Editing a minibinder against ribosomal RNA small subunit methyltransferase A

The target is bacterial ribosomal RNA small subunit methyltransferase A: MISHPTDPHAFIPKKSLGQHFLVGPGVRQKIIEACDLRPDDVVLEIGPGKGALTRPLSERVSKVFAVEKDDRLAARLKQEFAGTNVAILHADILEYPFERLPCGVKIVGNLPYNIATPIIEKVLAFRRKFTAFYMTVQWEYGSRMAAGPHSKEYGSLSCFVQYYADVKKLFKIPPAAFMPPPKVQSCFLRLDMKERPPLPAGSEEWLFKVIRTCFNQRRKMVQNSLSSLLPKKEIDVILQGLHIDSRLRAEDISLEDYVRLADRARQG

The starting binder: SDNSLIGSLPVFLWTLQRDGRPEAVRRFLEALERGDAEEMRRILRESDYSDDEAEIRRVVEVLQERGITAEEIREYLR

Modelled complex:
Amino acid sequence: MISHPTDPHAFIPKKSLGQHFLVGPGVRQKIIEACDLRPDDVVLEIGPGKGALTRPLSERVSKVFAVEKDDRLAARLKQEFAGTNVAILHADILEYPFERLPCGVKIVGNLPYNIATPIIEKVLAFRRKFTAFYMTVQWEYGSRMAAGPHSKEYGSLSCFVQYYADVKKLFKIPPAAFMPPPKVQSCFLRLDMKERPPLPAGSEEWLFKVIRTCFNQRRKMVQNSLSSLLPKKEIDVILQGLHIDSRLRAEDISLEDYVRLADRARQG
Amino acid sequence: SDNSLIGSLPVFLWTLQRDGRPEAVRRFLEALERGDAEEMRRILRESDYSDDEAEIRRVVEVLQERGITAEEIREYLR
């Protein structure tokens, strides 16, 4: 074995932060090429880690704001990128006030897998600030984000993300591209923020309650899973009026039909 | 958090500078050099840093407590 498990100058990843540092130079190049960077772009980098993407970003865009929670990484990055167009922001991305970001920002992030969902939720809540969000996530998670009806991956996450953004799964990343390698493959994907949903719901809170109710009981017919929210007779009338087969399961219903269903079923 | 709040300040100032307000940024940095907390708060308020006066007060307090210099902020504005 030729590994060096303890180097006094090596930066050791913290498990509590979910750190997997991108180390594959070929994968790094593919990521940078896929971000469609323009010289006048402003980039928000989430979790720069050891700066593997930070330097190529800084060479291609007008400004990089890199948010890093880890004290030691932030200090090292500040020294490394002193005098450059990179501003290292020592902060927790979940607490960072997105209100103060300029508009038109591209986000690039190698996301910690354990907080990917809260980060995505926050970004989508402030979607008017952003043009696109490029990220690494677990392959299965990325598949769920991108899934359409009639697939086993299609679920509440698919509907939630796709209501606010166009999702494109770009490529698979093997575990060996990271240190330490994660247990599963990763996915690089892009969210393109929608200015407005093509079919806006009357109540987004109610829409996503309907969607969650159906997917929490995904093995049941939608007629039966929704009976916790409305009387079955009422559900049957709504489904018939929308030309939705009452025997379908959650996975068989398109996002647009969930919007129509939720709007007809709205209580109040 | 204080880290998230203080981290937002250079981004906000960079944006003001880009959007044609470099005089406000210069005045803020001069006020920082003088330790003029009231002038710093006035500039942030006038520039719409926050609708929350407590946030404006807190970011100026943290800036001074940590001894962050105008030169350190200028580094972020590159």

Every structure and outcome here comes from prediction, with no binding measured.

1. Q: What do T15→W and E75→Y do to the starting binder?
A: Computed binding goes down sharply. W15 rests on target P102, as threonine did. Y75 leans on target K78 and A87, giving up glutamate's contact with target A82 and hydrogen bond to the G83 backbone. Binder V11 also loses target L101. The bulky rings may fit poorly, but neither can be blamed alone.

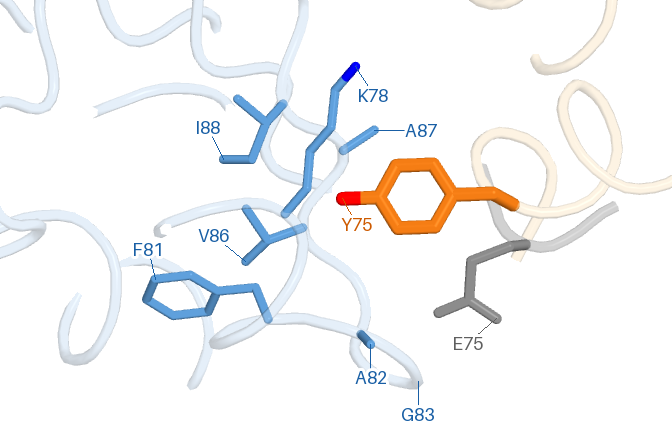
E75→Y near target K78, A82, G83 and A87, with the old side chain gray, the new one orange and target residues blue. In every panel, a dashed line is a polar contact in that particular model; the discussion ignores those that don't recur across predictions.

2. Q: How does G7→Q, in the binder's first helix, fare?
A: Predicted binding is improved. Glycine offered only a backbone hydrogen bond to target Y96. Glutamine lies against target L89, H90 and Y96 and hydrogen-bonds to the H90 backbone, probably filling space that glycine left empty. Some neighboring hydrogen bonds come and go, and Q7 joins the best design so far.

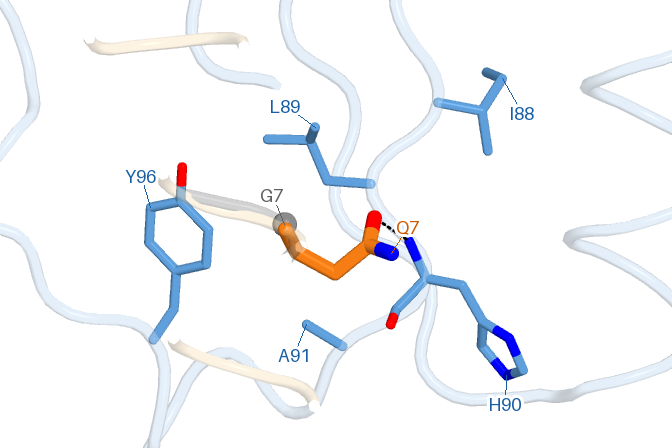
G7→Q beside target L89, H90 and Y96.

3. Q: What about N3→Y with Q7→L?
A: Predicted binding is essentially unchanged. Y3 keeps asparagine's hydrogen bond to the target H90 backbone and adds packing there. L7 settles against target A91 and Y96, trading its bond to H90 for a backbone bond to Y96. Gains and losses may cancel, and neither edit is kept.

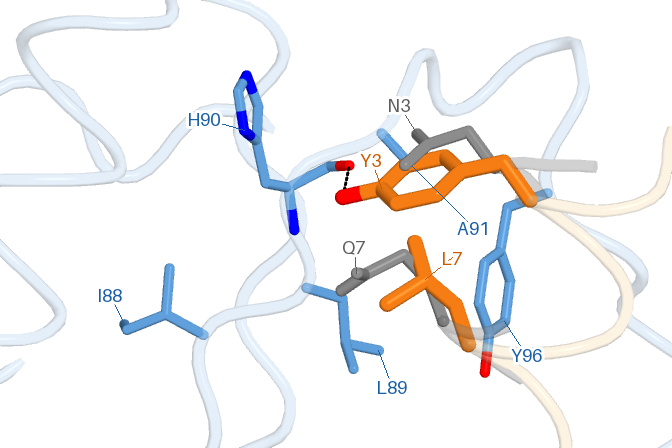
Q7→L and N3→Y around target H90, A91 and Y96.

4. Q: What happens with E75→P and R78→M at the binder's C-terminal end?
A: The variant scores about level with the best design so far and is set aside. P75 has no lasting contact, so the hold on target A82 and G83 goes. M78, like arginine, touches target G83 and bonds through its backbone to target K63, neither of which requires a charge.

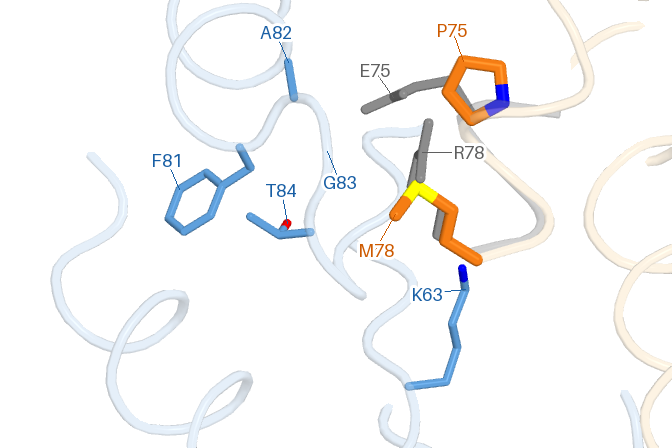
R78→M and E75→P near target K63, A82 and G83.

5. Q: And V11→F with W14→D in the first helix?
A: This pair comes out far behind in the prediction, with no reliable placement on the target. V11 sat among target F65, L89 and L101, while W14 covered target V42, K63 and F65. Phenylalanine may crowd this largely hydrophobic patch, and a small, charged aspartate is a poor substitute for tryptophan, though their effects cannot be separated.

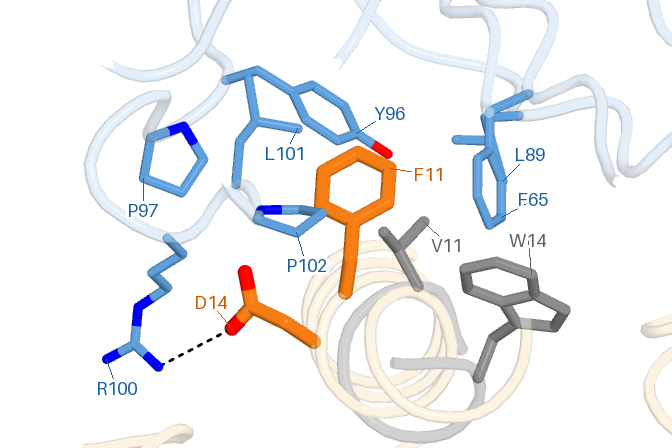
V11→F and W14→D, with target F65, L89 and L101.

6. Q: Where do Q7→A and V11→P leave the design?
A: Computed binding goes up, and both edits are carried forward. A7 keeps touching target L89 and Y96, exchanging the hydrogen bond to H90 for a backbone bond to Y96. P11 meets the same target residues as valine, and binder P10 now reaches target L89. Compact side chains may seat the helix more snugly.

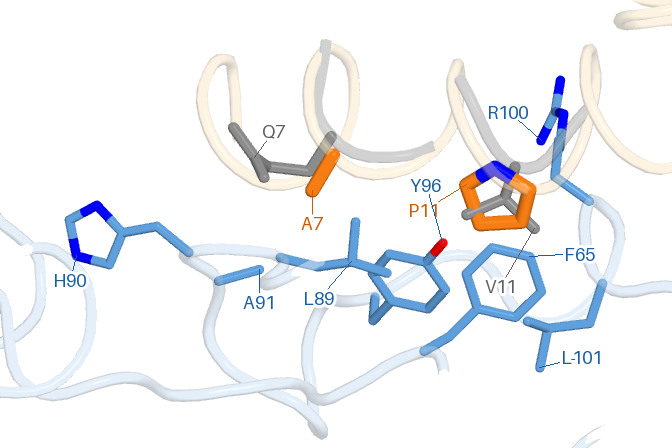
V11→P and Q7→A against target F65, L89, Y96 and L101.

7. Q: What is the effect of E75→D and Y76→Q in the binder's last helix?
A: The predicted effect is positive, so both enter the best design so far. D75 preserves glutamate's contacts with target A82 and G83. Q76 retains tyrosine's contacts with target K63 and A87 and restores a hydrogen bond to the I88 backbone, lost in the previous variant. Binder R78 also bonds to the target G83 backbone. Together, the smaller polar residues may suit this exposed backbone.

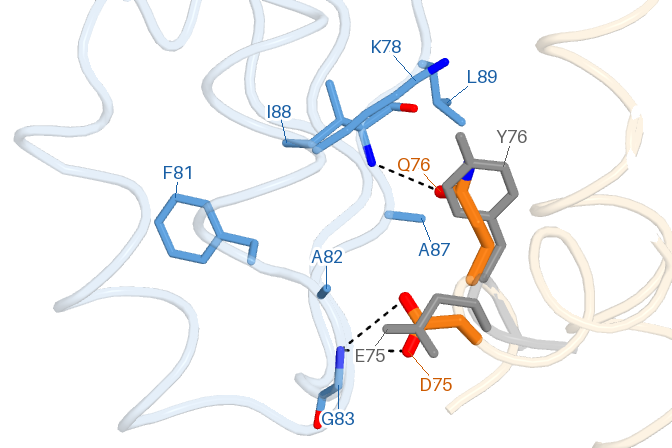
Y76→Q and E75→D alongside target A82, G83, A87 and I88.

8. Q: How does the neighboring edit L77→Y compare?
A: It scores below the best design so far, and leucine stays. Either side chain only grazes target K63. Binder W14 gains contact with target P102, while binder R78 loses its bond to G83. These shifts do not clearly explain the drop.

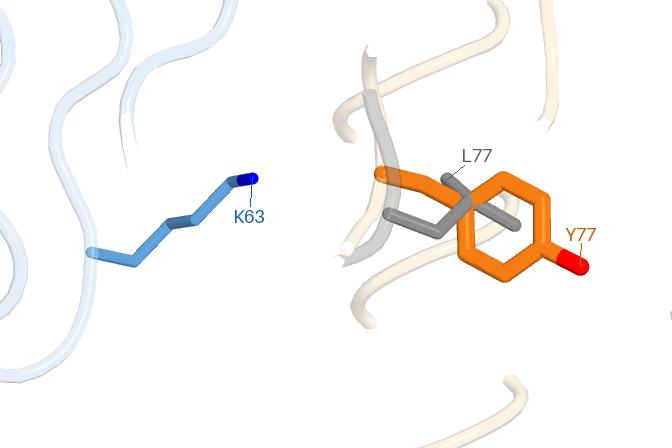
L77→Y near target K63.

9. Q: What follows from A7→M with Y49→Q?
A: Predicted binding is greatly reduced, and the binder's position becomes uncertain. A7 nestled against target L89 and Y96, while Y49, in a binder loop, lay against target R100 and bonded to it through the backbone. Since position 7 accepted glutamine and leucine earlier, size alone is a weak explanation. Losing the aromatic ring beside arginine may matter, but it was not tested separately.

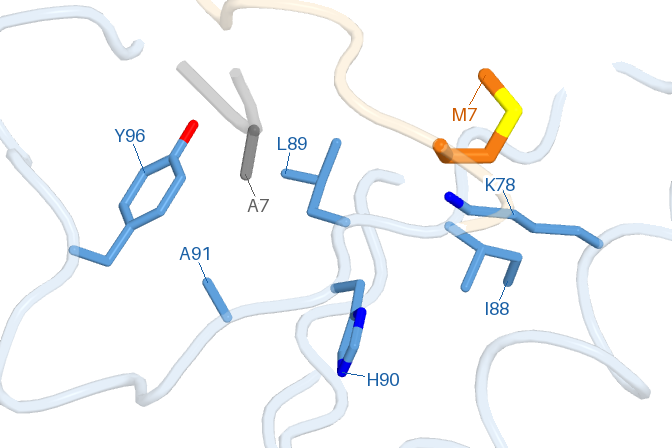
A7→M laid onto the earlier design's pose, near target L89, H90 and Y96.

10. Q: What do S4→A and Q76→L bring?
A: Computed binding holds about steady, and neither is adopted. A4 still touches target E95, and L76 keeps the contacts with target K63 and A87. Without their polar groups, they lose hydrogen bonds to the target E95 and I88 backbones, respectively, which suggests those bonds are dispensable.

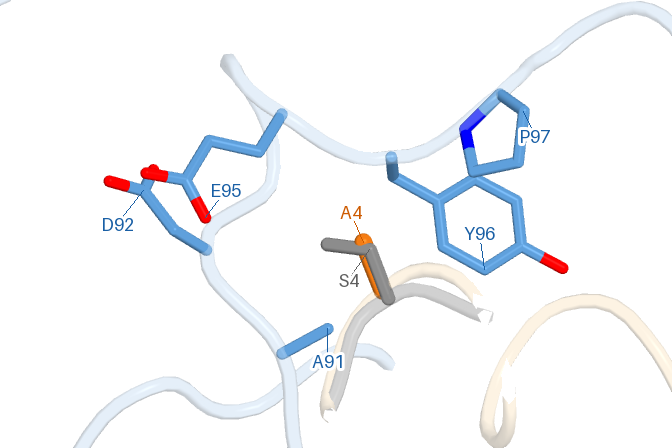
S4→A beside target E95 and Y96.

11. Q: How do N3→L and L77→E perform together?
A: They come out behind in the prediction. L3 rests on target H90, which asparagine now only brushed. E77 stays at the fringe of target K63, forming no salt bridge. Binder S4, F12 and T15 lose packing on target E95, R100 and P102, hinting at a looser first helix.

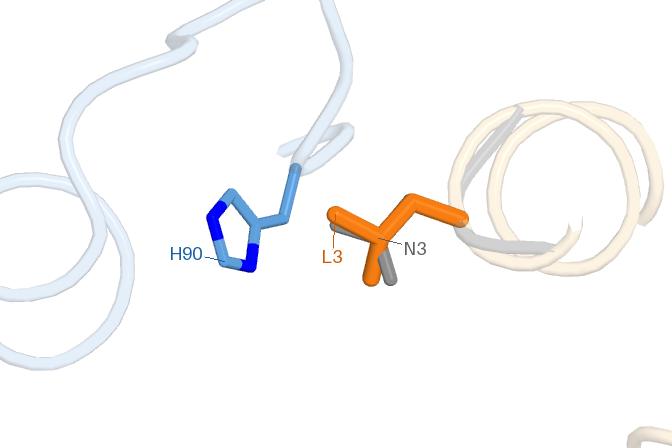
N3→L next to target H90.

12. Q: What about histidines, with E55→H and L77→H?
A: The predicted effect is strongly negative. E55, in the binder's fourth helix, formed a salt bridge with target R100. Mostly uncharged histidine hardly reaches it, and binder F12 loses R100 too. H77 remains marginal to target K63. The broken salt bridge is a plausible cause, but every variant replacing L77 has fallen behind, so both edits may contribute.

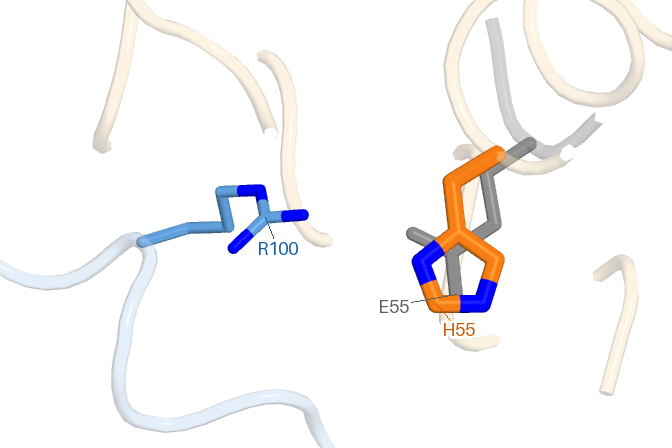
E55→H facing target R100.

13. Q: What does S4→D do on its own?
A: Predicted binding is about the same, so serine stays. Aspartate hydrogen-bonds to the backbone of target D92 instead of E95 and touches both E95 and Y96. Binder S1 and R78 lose their bonds to target E95 and G83. Position 4 seems tolerant, even of a negative charge near acidic residues.

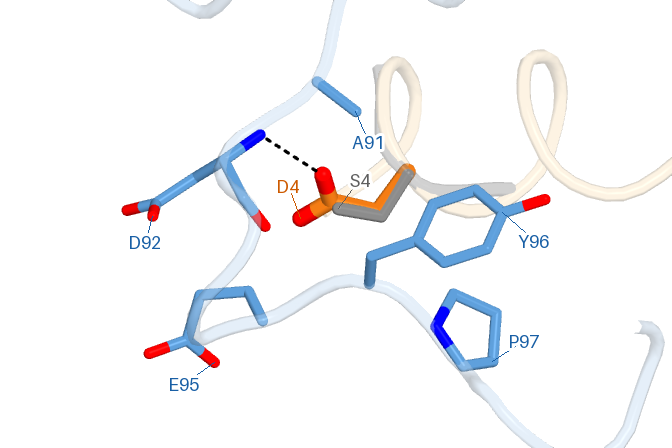
S4→D among target D92, E95 and Y96.

14. Q: And P11→A?
A: It comes out roughly even in the prediction and is not kept. Alanine retains target F65 but no longer reaches L89 or L101. Proline's ring therefore appears unnecessary, and a small nonpolar side chain seems enough.

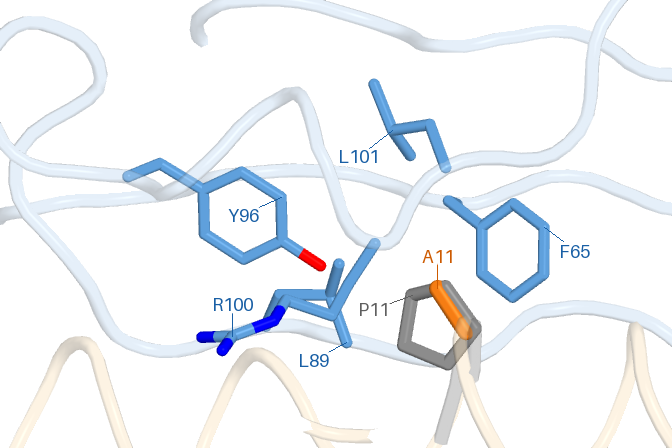
P11→A near target F65, L89 and L101.

The best design overall is variant 7, which carries G7→A, V11→P, E75→D and Y76→Q and comes out far ahead of the start in the prediction, with a confidently modelled interface: SDNSLIASLPPFLWTLQRDGRPEAVRRFLEALERGDAEEMRRILRESDYSDDEAEIRRVVEVLQERGITAEEIRDQLR

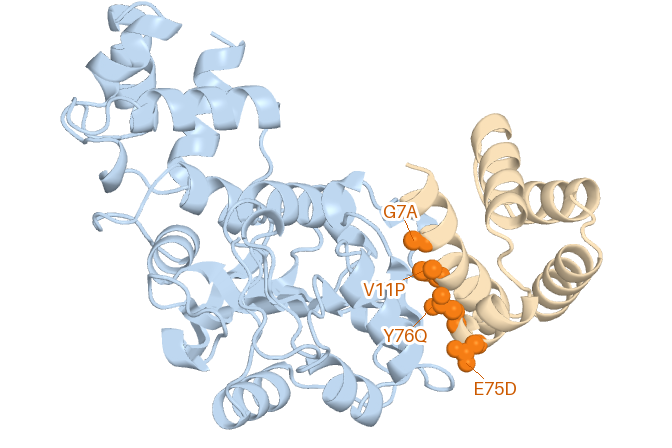
The final complex, with the target pale blue, the binder pale orange and side chains that differ from the start as orange spheres.

What does this target want? The predictions favor a first helix lying across target F65, L89, Y96 and L101, with a modest side chain at binder position 7 (alanine, or glutamine in preference to glycine), a compact nonpolar one at 11, and W14 covering target V42, K63 and F65. They favor keeping binder Y49 and the acidic E55 around target R100, and the polar D75 and Q76 near the target G83 and I88 backbones, although both of those positions allow alternatives. Binder position 4 is forgiving, while L77 is best retained despite its minimal contact. The combinations to avoid are bulky aromatics at 15 and 75, phenylalanine at 11 with aspartate at 14, and pairs that remove Y49 or E55, bearing in mind that none of those edits was tested alone.